Side-chain swaps in a minibinder against a bacterial DUF559 protein

The starting design is an 89-residue minibinder, modelled with three strands and nearby loops resting against a bacterial DUF559 domain-containing protein. All structures and binding effects described here are computed, and none has been measured.

Target sequence: METIKRARTLRHNATDAENKLWYFIRNRQLGGYKFRRQHPVGPYTTDFCCEEMCMIVEIDGSQHGARVKKDATRTRYLENHGYRVIRFGADTAVRETEVVLETILTELRK

Starting binder: QKRYTQVSDPVQSTSDDSAIKAVIEAEELSSGKLRLIVYDSDGNEISPDQISARRIRVIRDGDKVWVFFRYTDSNGNDQLAHVELEEEQ

Computed backbone of the complex, before any changes:
């Protein structure tokens, strides 16, 4: 198994997870909240952002933030700018999407 | 007893003829817990099991209820649905 082939597989799986989650949250479908996909905040591109509620949702291993998402510097930046960051593994986001949606909505309603 | 009815059609992972046509409601029992009520396309009350609903998650906040569940569509595929309910006035 080549390192390049493994990296492509990880990015593909995270992209699939991102697409699946987006399908359910787009167009205000989750509780009426507006999410934006691939939303820039400072130097970082976030997977999903609800600006009204200052919430960022990220999927570990997505093609846009795979290595940077777990960086403590990134997290501190986003939190210092008033955002709450919630992260899910790509496998969880695909296999347990209903739990992910429940968690996001619960946090939005707090 | 409080009752919660759909504000819109469920959001489902399929949109073709295999999508469920059921209507989801909830009612508050004397215990304070919610009971899900499912109506088929003819308006008959059926159980969640009859639409293969499973892994059911329910959130209640004020006058709103959200239900998330998996089901097996007519093609045998695992699908996901969620629906928003609102307290009937």
């Amino acid at each position: 198994m080549e390192t390049i082939k493994r990296a492509r597989t990880l990015r593909h799986n995270a992209t699939d997870a991102e697409n699946k989650l987006w399908y359910f949250i787009r167009n205000r479908q989750l509780g009426g909240y507006k999410f934006r996909r691939q939303h820039p905040v400072g130097p970082y591109t976030t997977d999903f952002c609800c600006e009204e509620m200052c919430m960022i949702v990220e999927i570990d291993g997505s093609q846009h933030g795979a290595r940077v998402k777990k960086d403590a510097t990134r997290t501190r930046y986003l939190e210092n700018h008033g955002y709450r960051v919630i992260r899910f593994g790509a496998d969880t986001a695909v296999r347990e999407t209903e739990v992910v949606l429940e968690t996001i909505l619960t946090e939005l309603r707090k | 007893q409080k009752r919660y009815t759909q504000v819109s059609d469920p959001v489902q992972s399929t949109s073709d003829d295999s999508a469920i046509k059921a209507v989801i409601e909830a009612e508050e029992l004397s215990s304070g817990k919610l009971r899900l009520i499912v109506y088929d396309s003819d308006g008959n009350e059926i159980s969640p099991d009859q639409i293969s609903a499973r892994r059911i998650r329910v959130i209640r906040d004020g006058d709103k209820v959200w239900v998330f569940f998996r089901y097996t569509d007519s093609n045998g595929n695992d699908q996901l649905a969620h629906v928003e309910l609102e307290e009937e006035q």

The target offers a hydrophobic patch of Phe24, Leu30, Leu101 and Leu105, bordered by charged Glu98, Glu102 and Arg109. The binder covers the patch with Ile59, Trp66, Phe68, Leu80 and His82, while its Arg55, Arg57, Asp61 and Arg70 form salt bridges along the border. Each variant is built on the running best, initially this design, and compared with it. Swapped residues are always the binder's, and the partners they touch are the target's.

What happens with Phe68→Ile and Leu80→Asn together? Phe68 lies against Leu30, Leu101, Glu102 and Leu105, and Leu80 against Phe24, Thr97 and Glu98.

Result: The variant is predicted to bind much more weakly, with no reliable placement on the target. Removing a ring and making a leucine polar probably both reduce hydrophobic cover, though their effects cannot be separated.

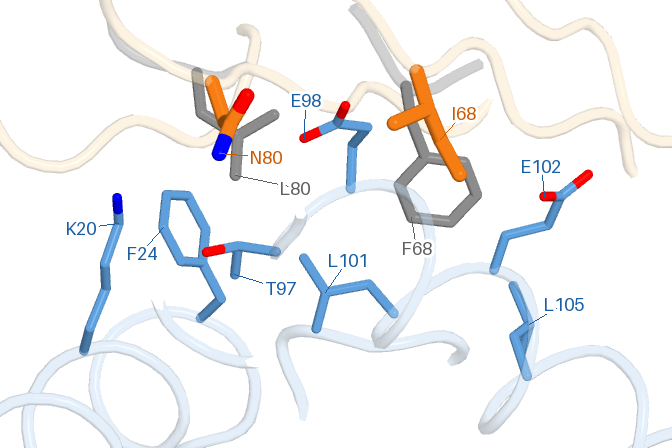
Phe68→Ile and Leu80→Asn laid onto the earlier pose near the target's Phe24, Leu101 and Leu105, with old side chains gray, new ones orange and target residues blue. Only one of the repeated predictions is pictured each time, with dashes for its possible hydrogen bonds; the text follows the consensus of the predictions, so the two can differ.

How does Ile59→Val fare? Ile59, on a strand, touches Glu102 and Leu105.

Result: The predicted effect is positive, and this becomes the running best. Valine keeps both partners, while the binder's His82 loses a hydrogen bond to the Phe24 backbone. The contacts do not explain the gain, but a shorter branched side chain may sit more easily against the target's helix.

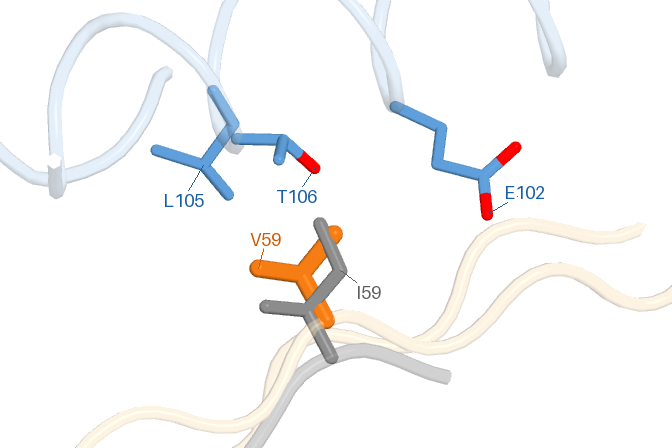
Ile59→Val beside the target's Glu102, Leu105 and Thr106.

What about Val11→Ile with Arg57→Val? Val11, in a loop, touches Phe24 and Gln29. Arg57 now lies along Glu98 and Val99 and forms a salt bridge with Glu102.

Result: Predicted binding is far weaker, and no convincing complex emerges. Valine cannot form the salt bridge, a plausible cause, although the loop swap may contribute.

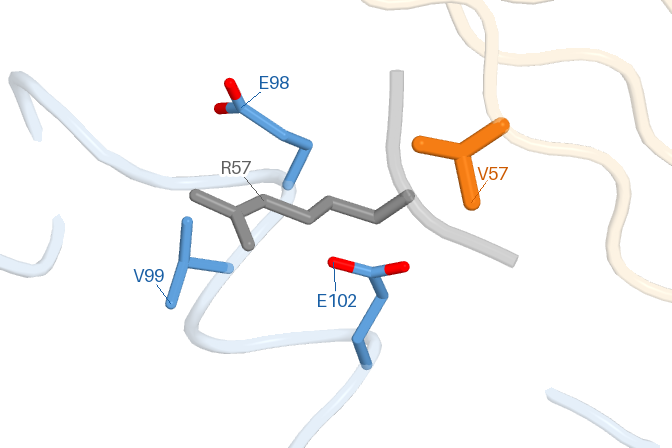
Arg57→Val near the target's Glu98, Val99 and Glu102.

And if Arg57→Val comes with Asp16→Glu? Arg57 pairs with Glu102, while the loop residue Asp16 has no steady partner.

Result: The predicted effect is strongly negative, leaving the binder's position uncertain. The other swap preserves charge and involves no lasting contact, so suspicion falls on losing the arginine.

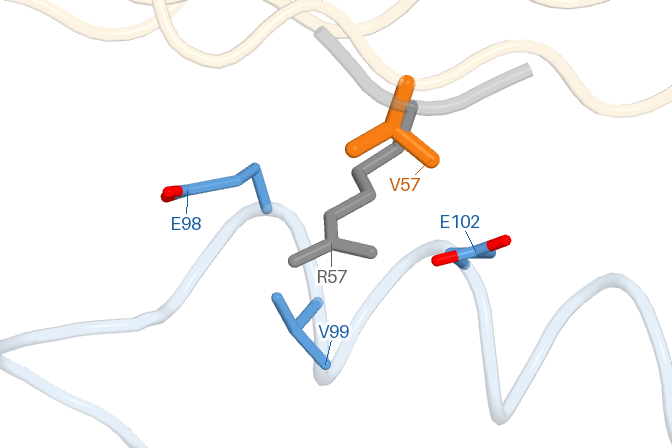
Arg57→Val with the target's Glu98, Val99 and Glu102.

What do Val59→Leu and Phe68→Met do? These residues on neighboring strands both touch Glu102 and Leu105, and Phe68 also reaches Leu30, Glu98 and Leu101.

Result: This variant is expected to bind much more weakly and has no dependable pose. Both replacements are hydrophobic, which suggests that shape matters too: leucine branches farther out than valine, and methionine lacks a flat ring.

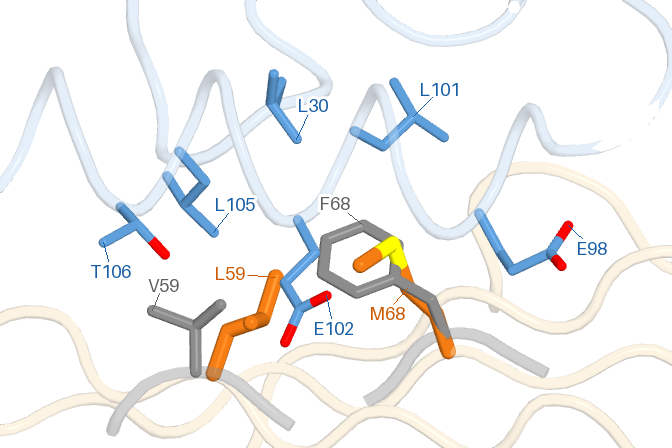
Phe68→Met and Val59→Leu laid onto the earlier pose near the target's Leu30, Leu101, Glu102 and Leu105.

How does Asp61→Tyr affect the interface? Asp61, on the same strand as Val59, forms a salt bridge with Arg109.

Result: Alone, it has a large negative predicted effect, and the binder finds no clear placement. A bulky neutral ring probably cannot replace a small acid facing a positive charge.

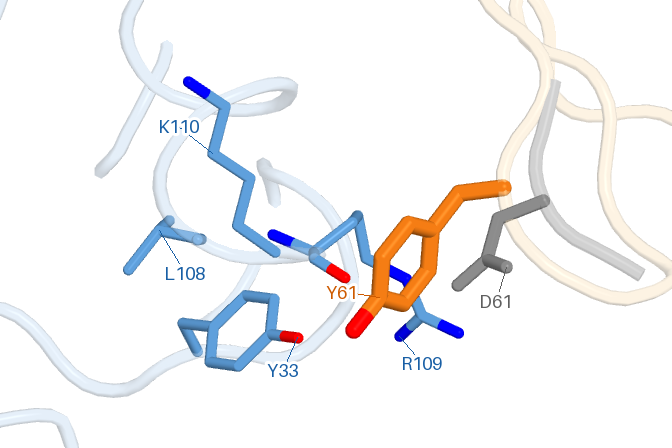
Asp61→Tyr laid onto the earlier pose near the target's Tyr33, Leu108 and Arg109.

What comes of Ser13→Asp with Phe68→His? Ser13 touches Phe24 from a loop, and Phe68 covers Leu30, Leu101 and Leu105.

Result: Much weaker binding is predicted, without a trustworthy pose. Both swaps bring more polar groups to hydrophobic surface, so either could be responsible.

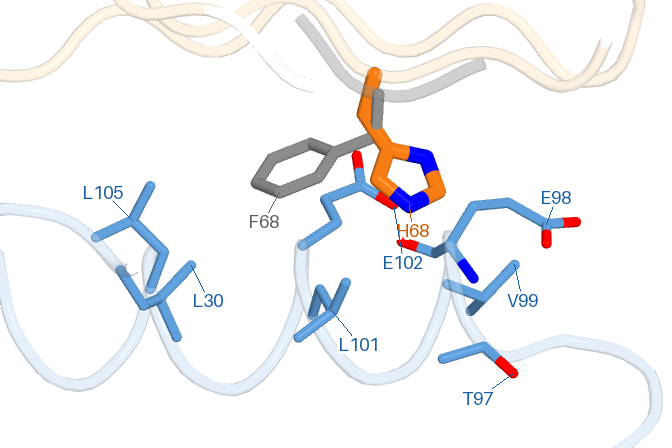
Phe68→His laid onto the earlier pose near the target's Leu30, Leu101 and Leu105.

How do Val11→Ile and Trp66→Thr combine? Val11 touches Phe24 and Gln29, while Trp66, on a strand, spans Gly31, Leu105 and Arg109.

Result: The pair is predicted to bind more weakly. Ile11 keeps the same partners, Thr66 retains only Leu105, and the binder's Arg57 and Phe68 lose touch with Glu98. Reduced coverage or crowding in the loop might account for the decline.

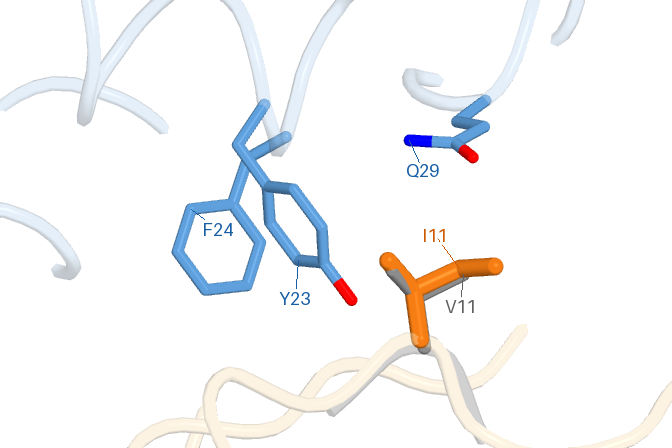
Val11→Ile beside the target's Tyr23, Phe24 and Gln29.

What about Val11→Ala with Val58→Leu? Val11 rests on Phe24 and Gln29, and the strand residue Val58 only grazes Glu102.

Result: The predicted effect is strongly negative, with no settled binding position. Alanine may be too short to cover Phe24, or leucine may disturb the strand carrying the binder's Arg57 and Val59.

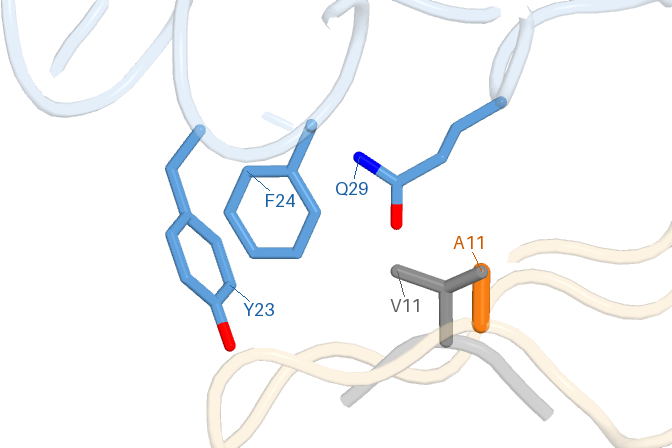
Val11→Ala near the target's Tyr23, Phe24 and Gln29.

What does Arg70→Tyr do? Arg70 forms a salt bridge with Glu98 and a hydrogen bond to the Arg95 backbone, but sits near the like charge of Lys20.

Result: The variant is predicted to bind far more weakly and cannot be placed reliably. Pairing with Glu98 appears to be worth more than any relief from repulsion by Lys20.

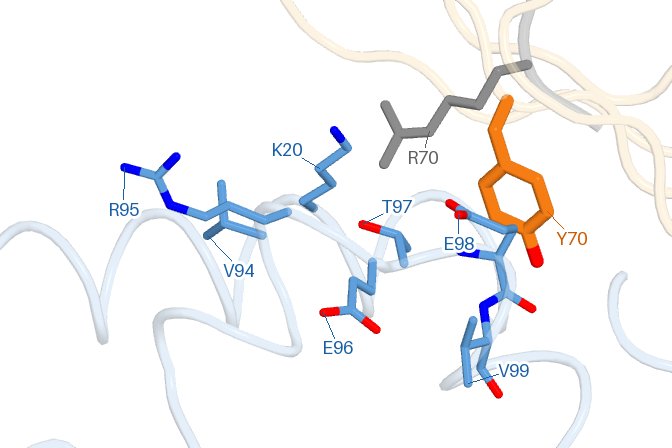
Arg70→Tyr laid onto the earlier pose near the target's Lys20, Arg95 and Glu98.

What happens when Trp66→Thr accompanies Val23→Ser? Trp66 touches Gly31, Leu105 and Arg109. The binder's Val23 sits on a strand without steady target contact.

Result: Predicted binding is essentially unchanged, and the running best stays. Thr66 touches only Leu105, and Ser23 gains no partner. The binder's His82 regains its hydrogen bond to Phe24 and contact with Gln29, while its Phe68 leaves Glu98. The large tryptophan ring seems dispensable.

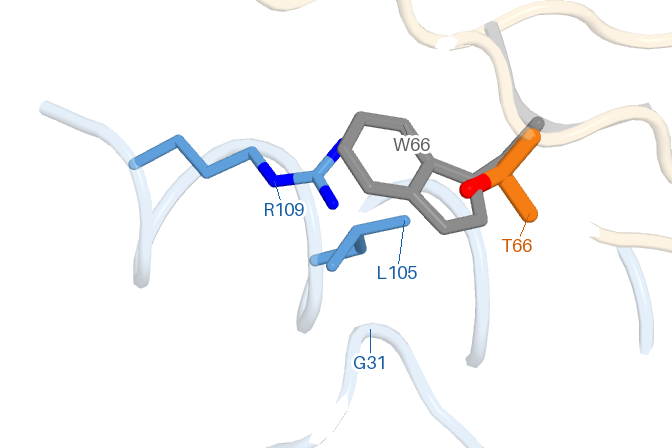
Trp66→Thr near the target's Gly31, Leu105 and Arg109.

And Trp66→Thr with His82→Met? Trp66 reaches across Gly31, Leu105 and Arg109, while His82, on the next strand, touches only Phe24.

Result: This variant is predicted to bind more tightly, and both swaps enter the running best. Thr66 keeps Leu105, and Met82 reaches Phe24, Gln29 and Leu30. Elsewhere on the binder, Val11 gains Tyr23 and Glu84 hydrogen-bonds to the Gly31 backbone, while Ser13 leaves Phe24 and Arg55 lies less closely against Glu98. Flexible, nonpolar methionine may suit the patch better than histidine, perhaps helped by the room threonine leaves, but neither swap is tested alone.

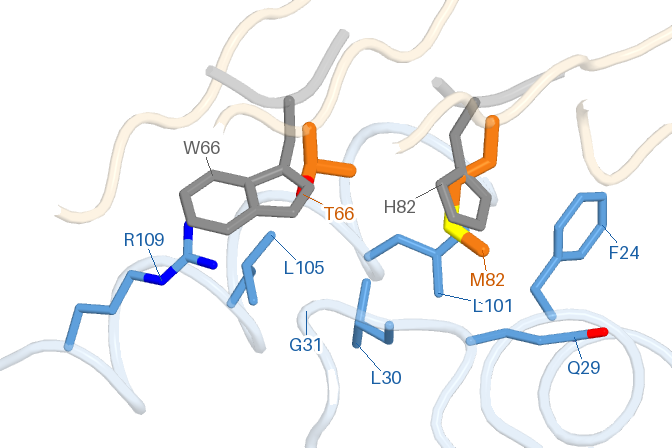
His82→Met and Trp66→Thr among the target's Phe24, Gln29, Leu30 and Leu105.

How do Asp16→Glu and Arg57→Val fare on this new background? Asp16 still has no steady partner, and Arg57 touches Glu98 and Val99 while pairing with Glu102.

Result: The predicted effect is negative, though this time the complex holds a pose. Val57 merely touches Glu102, Glu16 finds no partner, and the binder's Ser13 returns to Phe24. Lost charge and reach at position 57 are the likeliest cause.

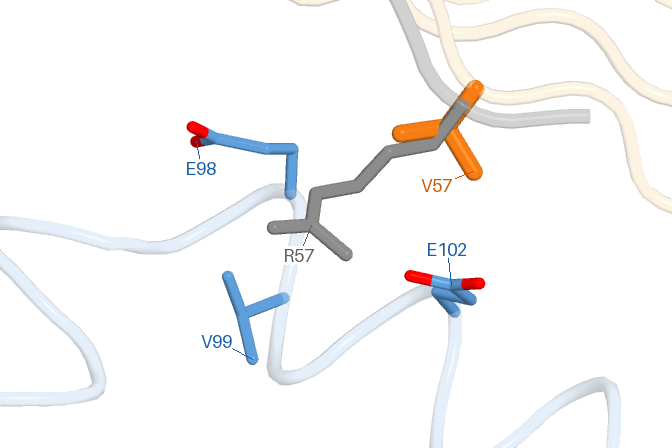
Arg57→Val facing the target's Glu98, Val99 and Glu102.

What follows from Ser15→Asn with Arg70→Tyr? The loop residue Ser15 makes no lasting contact, whereas Arg70 engages Glu98 and the Arg95 backbone.

Result: Predicted binding weakens greatly. Asn15 gains no partner. Tyr70 keeps the backbone hydrogen bond and still touches Glu98, so the missing salt bridge is the probable cost.

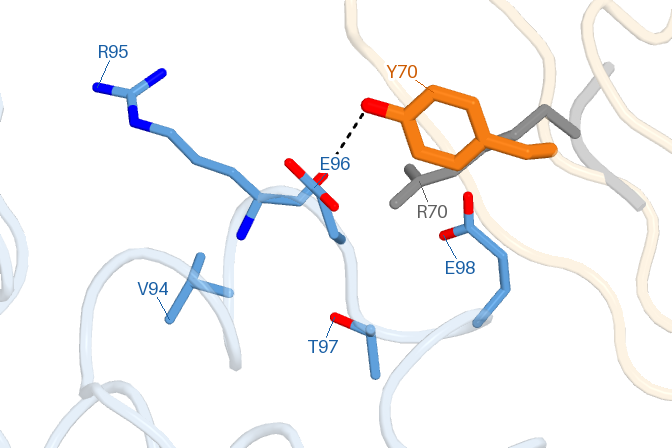
Arg70→Tyr beside the target's Arg95, Thr97 and Glu98.

Does Lys64→Arg make a difference? Lys64, on the strand carrying Thr66, just brushes Gly31.

Result: The predicted effect is neutral, and the swap is not kept. Arg64 rests more fully on Gly31, but retaining the charge and adding a little peripheral contact apparently changes little.

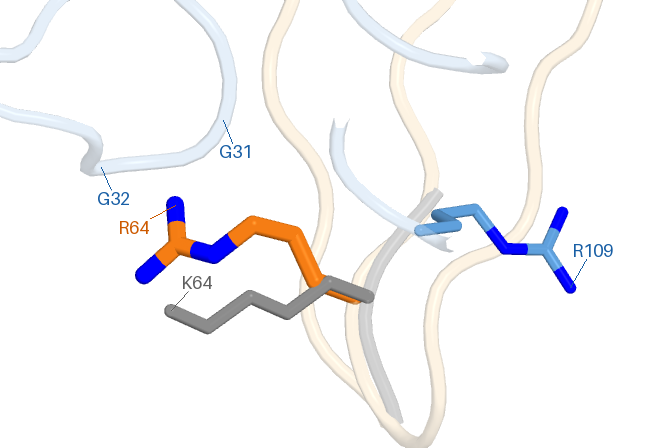
Lys64→Arg near the target's Gly31, Gly32 and Arg109.

How does Phe68→Tyr fare? In the running best, Phe68 touches Leu30, Glu98, Leu101 and Glu102.

Result: This single swap is predicted to bind much more weakly than the running best. Tyr68 loses Leu30 and keeps the other partners, while the binder's Ser13 regains Phe24. The added hydroxyl probably fits poorly among the leucines and shifts the ring.

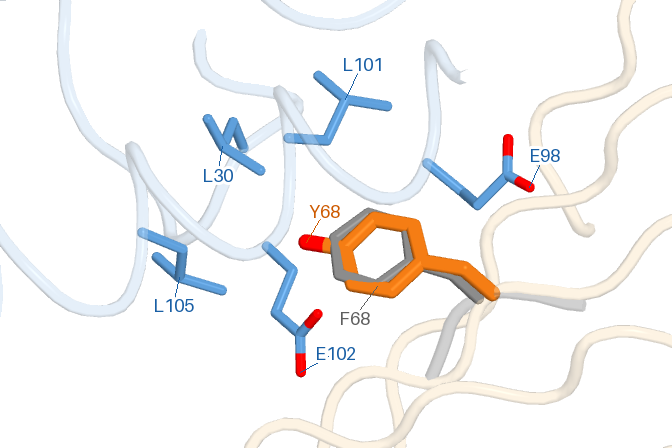
Phe68→Tyr among the target's Leu30, Leu101, Glu102 and Leu105.

What if Arg57→Val and Arg70→Tyr come together? These arginines form salt bridges with Glu102 and Glu98, respectively.

Result: The predicted effect is large and negative. Val57 still touches Glu102, and Tyr70 keeps Glu98 and the Arg95 backbone hydrogen bond, but both salt bridges vanish. Neutral contact seems a poor substitute on this acidic face.

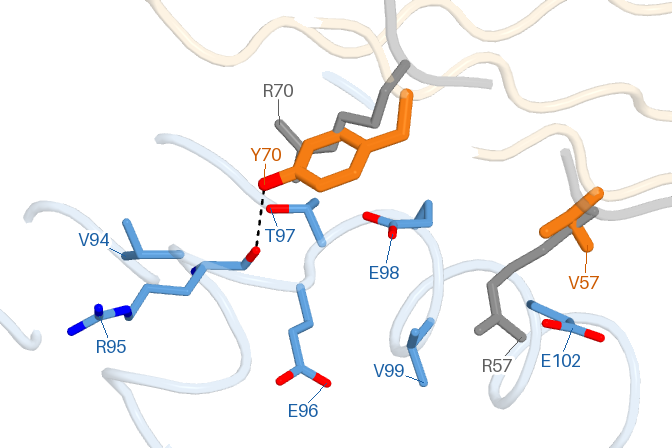
Arg70→Tyr and Arg57→Val along the target's Arg95, Glu98, Val99 and Glu102.

What does Thr66→Lys do? Thr66 rests against Leu105.

Result: Far weaker binding is predicted. Lys66 leaves Leu105 and hydrogen-bonds to the Gln29 backbone. The binder's Val11 and Gln12 lose Tyr23, its Arg57 loses Val99, its Ser13 gains Phe24, and its Arg55 picks up Glu96 and the Arg95 backbone. Such scattered changes suggest a shifted binder, perhaps because a long positive side chain is unwelcome near Leu105 and Arg109.

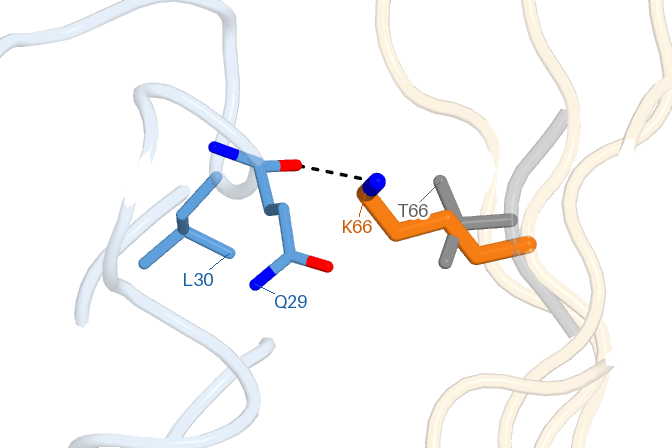
Thr66→Lys near the target's Gln29 and Leu30, with the old binder laid onto the new pose.

The best design overall carries Ile59→Val, Trp66→Thr and His82→Met. It has a confidently modelled interface and is predicted to bind much more tightly than the start.

Final binder: QKRYTQVSDPVQSTSDDSAIKAVIEAEELSSGKLRLIVYDSDGNEISPDQISARRIRVVRDGDKVTVFFRYTDSNGNDQLAMVELEEEQ

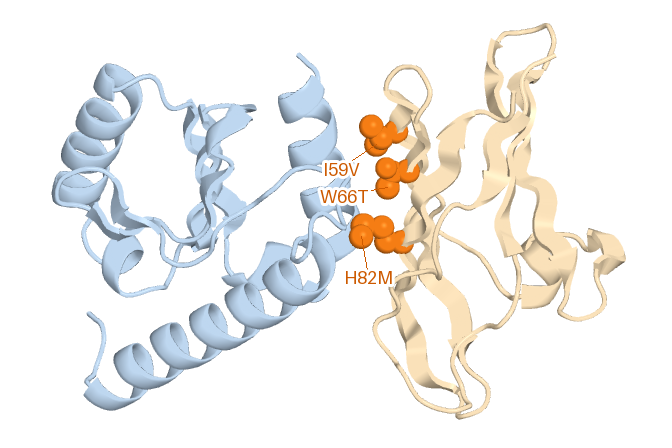
The whole final complex, with the target pale blue, the binder pale orange and side chains that differ from the start as orange spheres.

For this target, the predictions favor a closely fitted hydrophobic center. On the binder, that means phenylalanine at 68 against Leu30 and Leu101, and compact Val59 and Thr66 against Leu105. Met82 and Leu80 cover Phe24 together with the loop's Val11, although the evidence for positions 11, 80 and 82 comes only from paired swaps. Backbone hydrogen bonds from the binder's Gln12 to Tyr23 and from its Glu84 to Gly31 accompany this packing.

Around that center, the predictions favor complementary charge: the binder's Arg70 facing Glu98, its Asp61 facing Arg109 and, less directly shown, its Arg57 facing Glu102. They argue against making these positions neutral, putting lysine at 66 or changing the ring at 68, even by a single hydroxyl.